A binder for this site on a bacterial four-helix bundle protein faces a problem of mixed chemistry. Helical surfaces offer small residues, aromatic rings and charged groups side by side, and the binder must cover the nonpolar parts without leaving buried charges unpaired. Here the binder is a nanobody of 125 residues. All the structures and binding effects that follow come from computation, and none has been measured.

The target sequence is: MHIKSHLTFQIIIKHTVGSQFVRAIDSISANIAEGFGRYNKKDKISFYRIARASSYESLDWLEKSKKRHIISAIEYEYIFKILKEMPREINSLIKYTNNNLKI

The starting nanobody is: EVQLLESGGGLVQPGGSLRLSCAASGRTSGILFNGWFRQAPGKGREFVATIEVATGRTYYGDSVKGRFTISRDNSKNTAYLQMNSLRAEDTAVYYCAAIYRSPGSGGGSELQFYWGQGTQVTVSS

A model of the two together, with the target as the first chain:
Amino acid sequence: MHIKSHLTFQIIIKHTVGSQFVRAIDSISANIAEGFGRYNKKDKISFYRIARASSYESLDWLEKSKKRHIISAIEYEYIFKILKEMPREINSLIKYTNNNLKI
Amino acid sequence: EVQLLESGGGLVQPGGSLRLSCAASGRTSGILFNGWFRQAPGKGREFVATIEVATGRTYYGDSVKGRFTISRDNSKNTAYLQMNSLRAEDTAVYYCAAIYRSPGSGGGSELQFYWGQGTQVTVSS
Repeated sequence: MHIKSHLTFQIIIKHTVGSQFVRAIDSISANIAEGFGRYNKKDKISFYRIARASSYESLDWLEKSKKRHIISAIEYEYIFKILKEMPREINSLIKYTNNNLKI
Repeated sequence: EVQLLESGGGLVQPGGSLRLSCAASGRTSGILFNGWFRQAPGKGREFVATIEVATGRTYYGDSVKGRFTISRDNSKNTAYLQMNSLRAEDTAVYYCAAIYRSPGSGGGSELQFYWGQGTQVTVSS
């Protein structure tokens, strides 16, 4: 269940890593929601691009957290499984938006 | 793979309330965001509200903040829009929408935007 997996993900982040990682993760979803709510496709795409950048930042924090021994290998793999596809998924949303909306 | 069906629209007097429902069917586990948009005659679609499925976090358009509440029953795969203190300006066709994660042709996943067919809300005295 995506809901249980996301909740577990948030709990791990809050207990094991700093506020910077949490802010990057939260920025992904916040910017997708902002783009979802925008009227025209250029505005939507602008926010989706910010979400994509935040997904890369989140992956960078994940790697740093592992290198610094803040999270276990099991925790790393759980979070990585969730994050690894996000940049490409957000790219697909940008492409879909550009191709399927006129304005 | 996923279908969205709105219900609960109708005629209501100013100051009244309505509750819209958006039932999702098919491969509903891929829904990441549910939302509501509306379109008044002669206007473009306006954002009303969205909810992130995994966290319950909500976002609202400025024109409806404080009057409308989005919620979701994850066990029924149904999003709700509670509309209070309705005004004539709220008259529109209301569309349920979703951002959906689906399998891509290349073996990865893709995100797409889905719309329902709409339900009419009319606020008139």

Residues are numbered sequentially along each chain, without an antibody numbering scheme. At the start, the nanobody's Phe33, Phe37, Ala97, Ile99 and Phe113 gather around target Phe36, while its CDR3 loop runs along the target from Arg88 to Tyr96. Each step mutates the best design so far, the incumbent, and is judged against it.

## Step 1: Position 59

Against the target, the variant that changes tyrosine 59 to tryptophan is predicted to perform better than the starting design. This CDR2 residue lies on target Ala30 and Ala33 both before and after. Alanines leave a low, nonpolar patch on a helix, which the broader indole ring probably covers more fully. The mutation is carried forward.

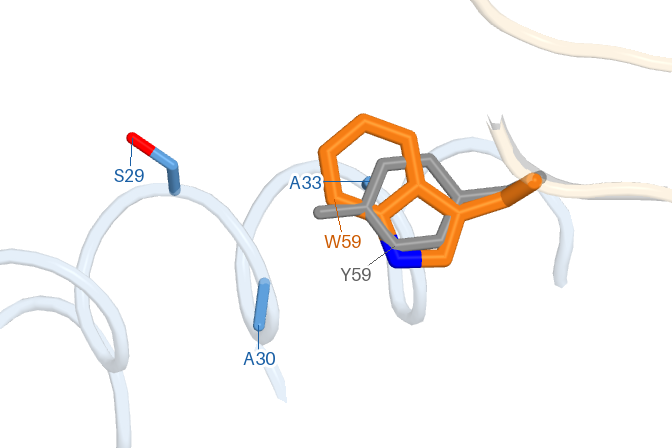
Tyrosine 59 to tryptophan beside target Ser29, Ala30 and Ala33, with the old side chain in gray, the new one in orange and the target's residues in blue. In every panel, a dashed line is a polar contact in that particular model; the description keeps to bonds found in a majority of the models.

## Step 2: Position 112

When glutamine 112 is mutated to valine in CDR3, predicted binding persists essentially unchanged. Both side chains rest against target Tyr96, so the amide appears dispensable. The neighboring Phe113 gains packing on target Phe36 and Leu93, but with no net benefit, and Gln112 stays.

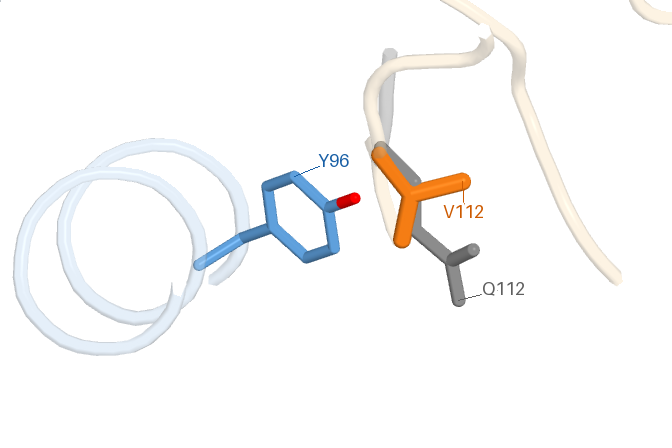
Glutamine 112 to valine, shown with target Tyr96.

## Step 3: Position 34

If the binder is changed from asparagine 34 to tryptophan, it is expected to bind more strongly. This CDR1 residue only grazes target Phe36 in either form, so direct contacts do not explain the gain. The larger ring may support the nanobody's own structure next to Phe33. Trp34 joins the incumbent.

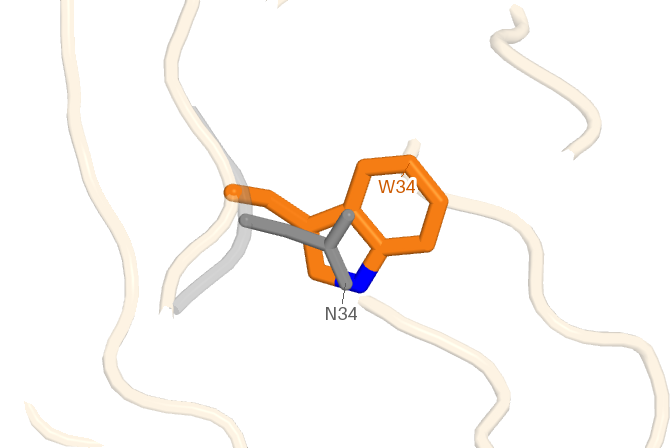
Asparagine 34 to tryptophan, with no target residue near enough to be drawn.

## Step 4: Positions 54 and 99

The variant combining alanine 54 to arginine with isoleucine 99 to phenylalanine is predicted to perform far worse than the incumbent. It yields no reliable model of the complex. In the incumbent, Ala54 in CDR2 just brushes target His2, while Ile99 in CDR3 presses on target Phe36. A rigid ring might crowd that contact, but the long, charged arginine could also be responsible. Neither is kept.

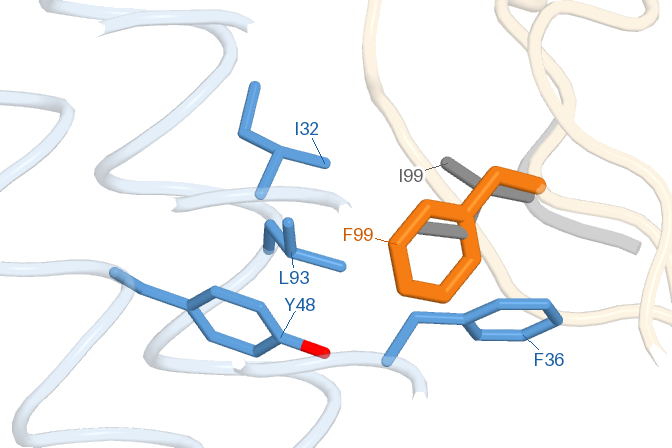
Isoleucine 99 to phenylalanine among target Ile32, Phe36, Tyr48 and Leu93.

## Step 5: Position 52

When glutamate 52 is mutated to glutamine, the modelled interaction weakens. This CDR2 residue hydrogen-bonds to target Ser29 in the starting design, but touches it only lightly in the incumbent and the variant. The contacts therefore leave the loss unexplained. Because glutamine keeps the shape and removes the charge, the carboxylate itself probably matters, and Glu52 is retained.

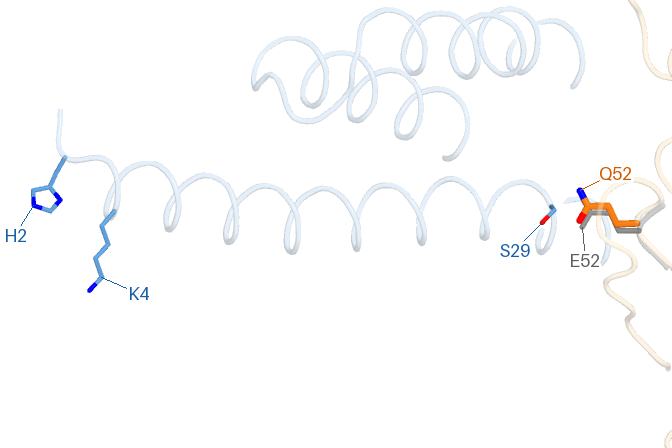
Glutamate 52 to glutamine near target His2, Lys4 and Ser29.

## Step 6: Positions 101 and 111

If CDR3 is changed by arginine 101 to histidine and leucine 111 to methionine, the binder is expected to bind less strongly. Arg101 packs against target Glu89 and forms a salt bridge with it, whereas the shorter, mostly neutral histidine hardly reaches it. Met111 preserves leucine's packing on target Glu89 and Leu93 and its backbone hydrogen bond to target Ser92. The lost salt bridge is the likelier cause, although the mutations are not tested separately. Both are discarded.

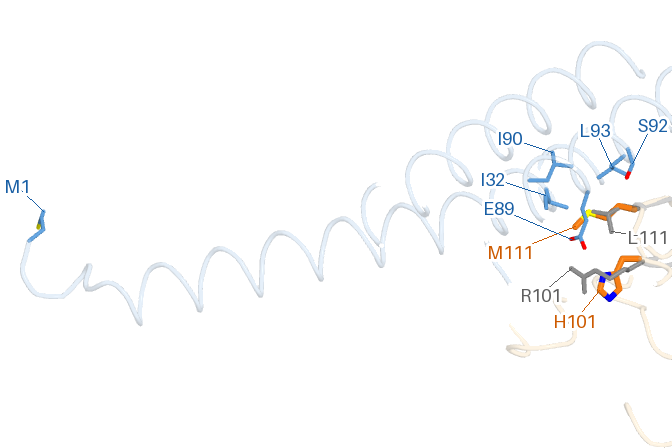
Leucine 111 to methionine and arginine 101 to histidine, with target Met1, Ile32, Glu89, Ile90, Ser92 and Leu93.

## Step 7: Positions 32 and 55

The variant carrying leucine 32 to methionine and threonine 55 to serine is predicted to perform on par with the incumbent. Position 32 in CDR1 loses a faint contact with target Met1, and position 55 in CDR2 has no lasting contact in either form. Trp59 picks up packing on target Ser29. Conservative changes at the rim seem to matter little, and the incumbent stands.

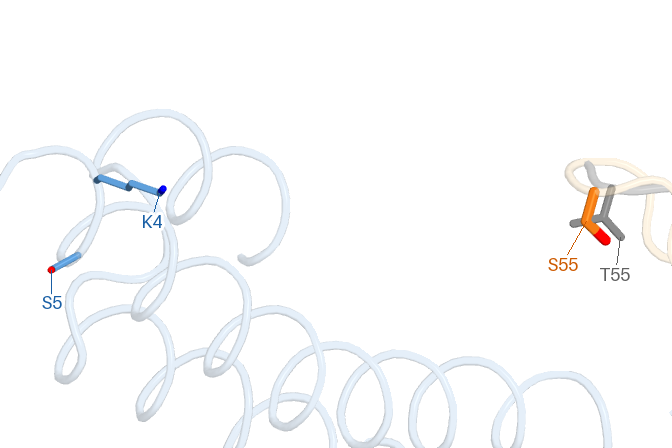
Threonine 55 to serine near target Lys4 and Ser5.

## Step 8: Positions 33 and 111

When phenylalanine 33 to leucine and leucine 111 to valine are applied together, predicted binding weakens sharply, and no dependable pose emerges. In the incumbent, Phe33 in CDR1 spans target Ser29, Ile32, Ala33 and Phe36, and Leu111 reaches target Glu89 and Leu93. Both replacements are smaller and could leave gaps in the nonpolar packing, but their shares of the loss are unknown. The pair is rejected.

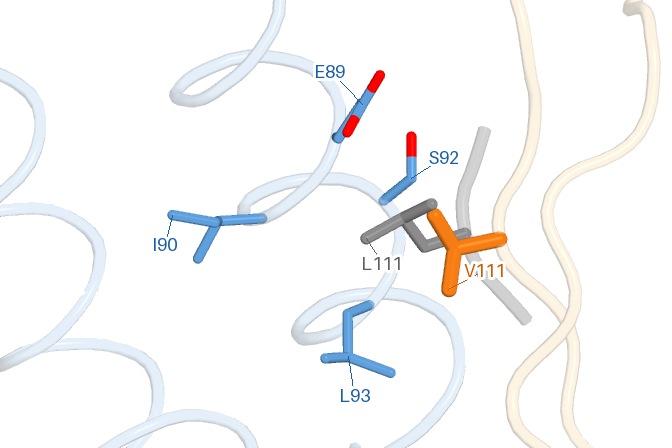
Leucine 111 to valine beside target Glu89, Ile90, Ser92 and Leu93.

## Step 9: Position 97

If the binder is changed from alanine 97 to leucine, it is expected to bind far less strongly. The complex can no longer be modelled with confidence. Ala97, at the base of CDR3, already meets target Phe36 with its methyl group, so a larger side chain probably has nowhere to go. Extra hydrophobic bulk helps only where there is room for it, and alanine stays.

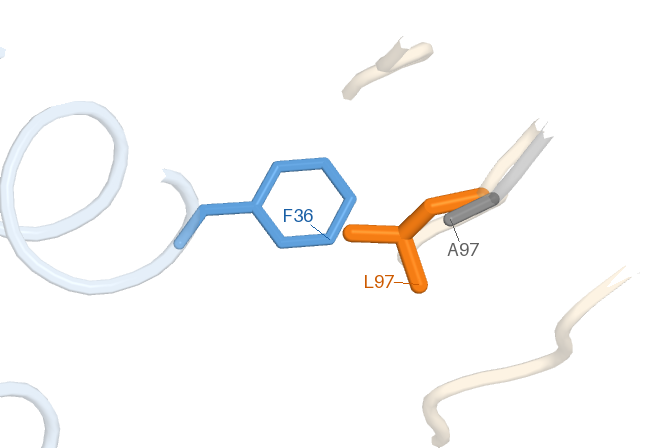
Alanine 97 to leucine beside target Phe36, with the variant laid onto the earlier design's pose.

## Step 10: Positions 109 and 113

The variant combining serine 109 to tyrosine with phenylalanine 113 to glutamate, both in CDR3, is predicted to perform better than the incumbent. Tyr109 gives up serine's hydrogen bond to target Glu89, but still packs on that residue and keeps the backbone hydrogen bond to target Arg88.

Phe113 lies against target Tyr96, Thr97 and Leu101 in the incumbent. Glu113 instead packs on target Phe36 and Tyr96, forms a salt bridge with target Lys44 and hydrogen-bonds to target Tyr48, while the backbone bond to Tyr96 survives. Nearby, Ile99 gains contact with target Leu93. Glutamate seems suited to this border, where its methylene groups can meet rings and its carboxylate finds polar partners. This step alone cannot divide the credit, and both mutations are carried forward.

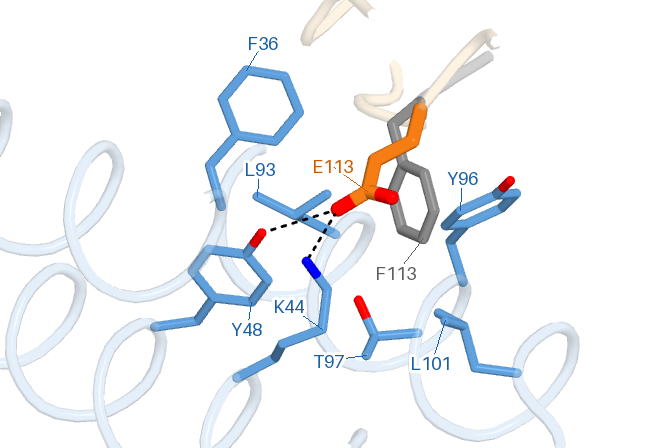
Phenylalanine 113 to glutamate among target Phe36, Lys44, Tyr48, Leu93, Tyr96, Thr97 and Leu101.

## Step 11: Positions 35 and 59

When glycine 35 to methionine and tryptophan 59 to leucine are applied, predicted binding falls steeply, leaving no trustworthy pose. Gly35 in CDR1 sits at the edge of contact with target Phe36, where a new side chain may intrude. Leucine also offers less surface than tryptophan for covering target Ala30 and Ala33. Either change could be damaging, and neither is adopted.

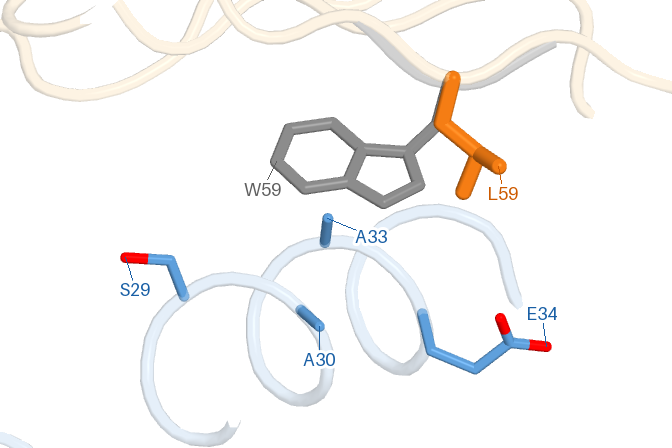
Tryptophan 59 to leucine, laid onto the earlier design's pose, with target Ser29, Ala30, Ala33 and Glu34.

## Step 12: Positions 35 and 113

If the binder is changed by glycine 35 to aspartate and glutamate 113 to serine, it is expected to bind much less strongly. Again, no convincing complex is obtained. Aspartate would put a charge near the ring of target Phe36, and serine is probably too short to replace the links from Glu113 to target Lys44 and Tyr48. The two effects cannot be separated, and the incumbent remains.

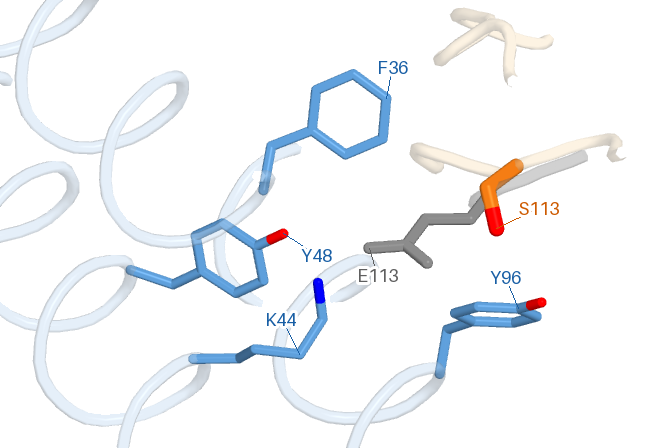
Glutamate 113 to serine, laid onto the earlier design's pose, with target Phe36, Lys44, Tyr48 and Tyr96.

## Step 13: Position 109

The variant that changes tyrosine 109 to alanine is predicted to perform about as well as the incumbent. Alanine preserves the backbone hydrogen bond to target Arg88 and the packing on target Glu89, and the nanobody's Gly107 adds its own backbone bond to that arginine. The ring thus appears unnecessary, which points toward Glu113 as the main source of the gain in step 10. With no advantage to alanine, Tyr109 stays.

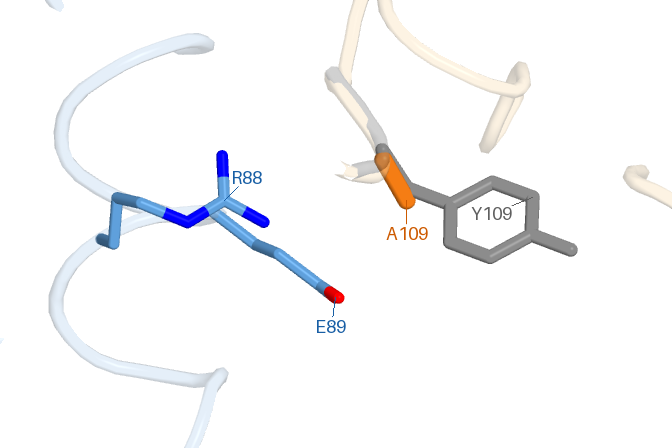
Tyrosine 109 to alanine beside target Arg88 and Glu89.

## Step 14: Position 57

When arginine 57 is mutated to alanine in CDR2, the modelled interaction holds roughly steady. Arg57 forms a salt bridge with target Asp26 in the starting design, but in the incumbent it only skims target Asp26 and Ser29. Alanine makes no stable contact at all. A charge pair this loosely held probably contributes little, and the incumbent is left as it is.

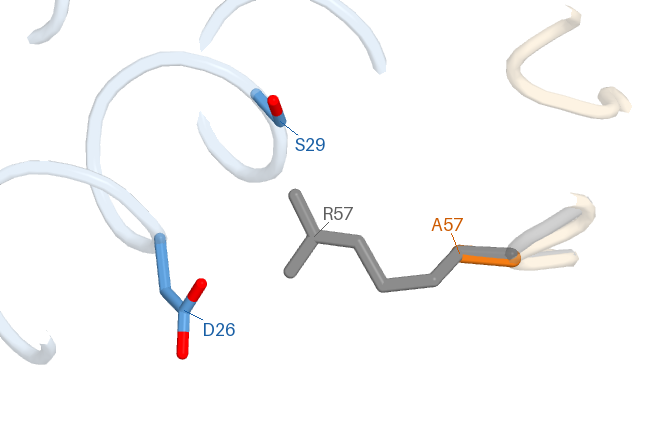
Arginine 57 to alanine near target Asp26 and Ser29.

## Step 15: Position 109

If the binder is changed from tyrosine 109 to phenylalanine, it is expected to bind about as strongly. Removing the hydroxyl leaves the contacts with target Arg88 and Glu89 intact. As with alanine, the result suggests that this position works chiefly through its backbone. Tyrosine is retained.

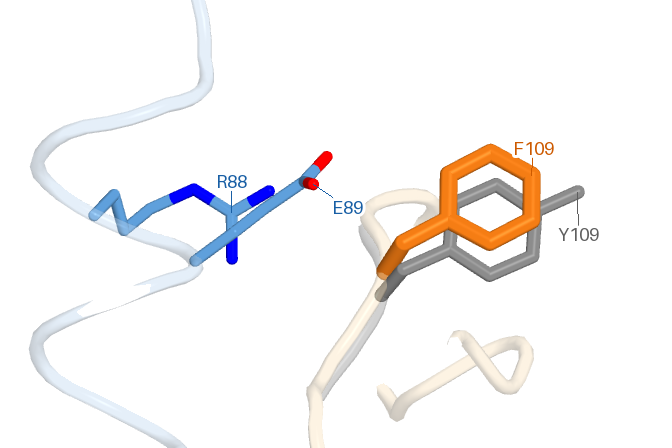
Tyrosine 109 to phenylalanine beside target Arg88 and Glu89.

## Step 16: Positions 97 and 109

The variant carrying alanine 97 to methionine and tyrosine 109 to glutamine is predicted to perform far worse than the incumbent. Met97 still meets target Phe36, and Gln109 keeps the contacts with target Arg88 and Glu89. However, Phe33 loses its packing on target Ala33, and Ile99 loses target Leu93. Methionine may wedge the surfaces apart, an inference that fits both the leucine result at position 97 and the tolerance seen at 109. Both mutations are dropped.

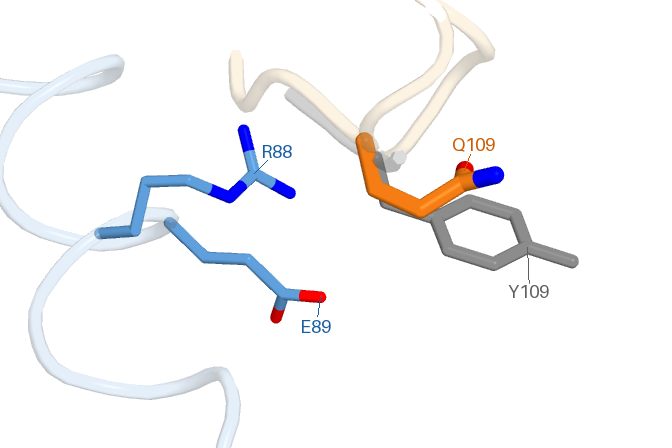
Tyrosine 109 to glutamine beside target Arg88 and Glu89.

## Step 17: Position 112

When glutamine 112 is mutated to lysine, predicted binding stays much the same. Lysine lies against target Tyr96 as glutamine does, presumably through its hydrocarbon stem, and its charge finds no new partner on the target. The incumbent is unchanged.

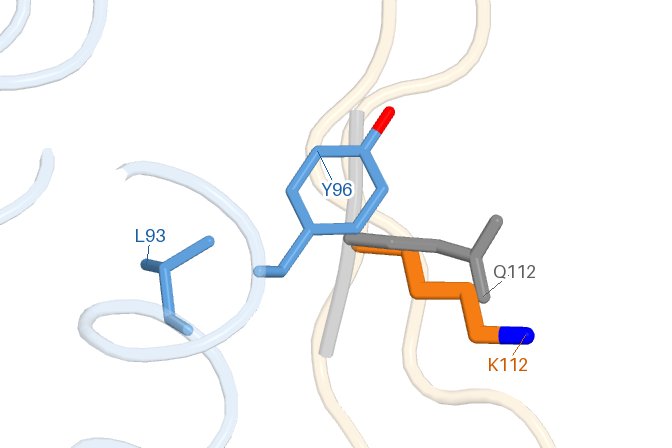
Glutamine 112 to lysine with target Leu93 and Tyr96.

## Step 18: Position 112

If the binder is changed from glutamine 112 to isoleucine, it is expected to bind with similar strength. Isoleucine also packs on target Tyr96. Polar, charged and branched nonpolar residues all serve here, which suggests a partly exposed contact with little chemical preference. Gln112 remains.

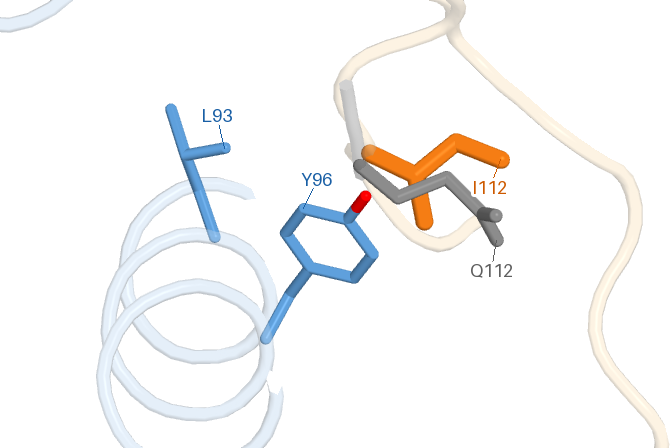
Glutamine 112 to isoleucine with target Leu93 and Tyr96.

## Step 19: Position 35

The variant that changes glycine 35 to asparagine is predicted to perform far worse than the incumbent. Asparagine packs on target Phe36, which glycine scarcely touches, but Ile99 loses its contact with target Leu93. The added side chain probably disturbs the surrounding fit, so a new contact need not mean a better interface. Crowding here could also account for the losses in steps 11 and 12. Glycine stays.

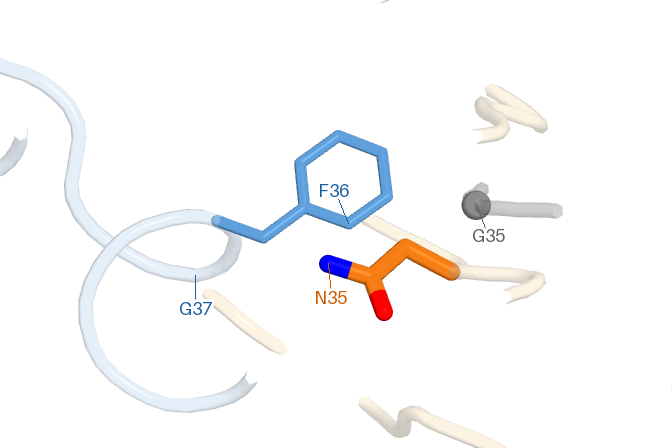
Glycine 35 to asparagine beside target Phe36 and Gly37.

## The resulting design

The best design overall is the one from step 10. It carries asparagine 34 to tryptophan, tyrosine 59 to tryptophan, serine 109 to tyrosine and phenylalanine 113 to glutamate. It is predicted to bind far better than the start, with a confidently modelled interface.

Its sequence is: EVQLLESGGGLVQPGGSLRLSCAASGRTSGILFWGWFRQAPGKGREFVATIEVATGRTWYGDSVKGRFTISRDNSKNTAYLQMNSLRAEDTAVYYCAAIYRSPGSGGGYELQEYWGQGTQVTVSS

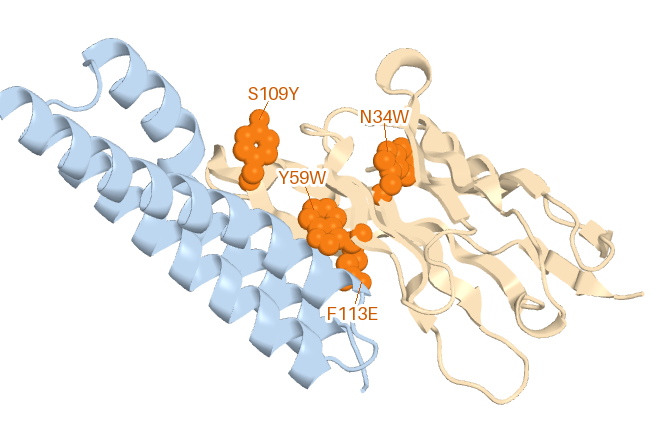
The whole final complex, with the target in pale blue, the binder in pale orange and the side chains that differ from the start as orange spheres.

The predictions favor a close nonpolar fit around target Phe36, supplied by the nanobody's Phe33, Phe37, Ala97 and Ile99, with Leu111 and Ile99 covering target Leu93. They favor a broad aromatic residue at binder position 59, over target Ala30 and Ala33, and tryptophan at 34 for reasons the contacts do not reveal. Around this core, the preferred charges are Glu113 facing target Lys44 and Tyr48, Arg101 facing target Glu89, and Glu52 near target Ser29. Backbone hydrogen bonds from binder positions 109, 111 and 113 hold CDR3 along the target helix, while the side chains at 57, 109 and 112 allow some latitude.

Above all, the predictions argue against enlarging the binder's Gly35 or Ala97. They also disfavor neutralizing Glu52 and, on the weaker evidence of paired mutations, shrinking Phe33, Trp59, Leu111 or Glu113, enlarging Ile99, or giving up the salt bridge at Arg101.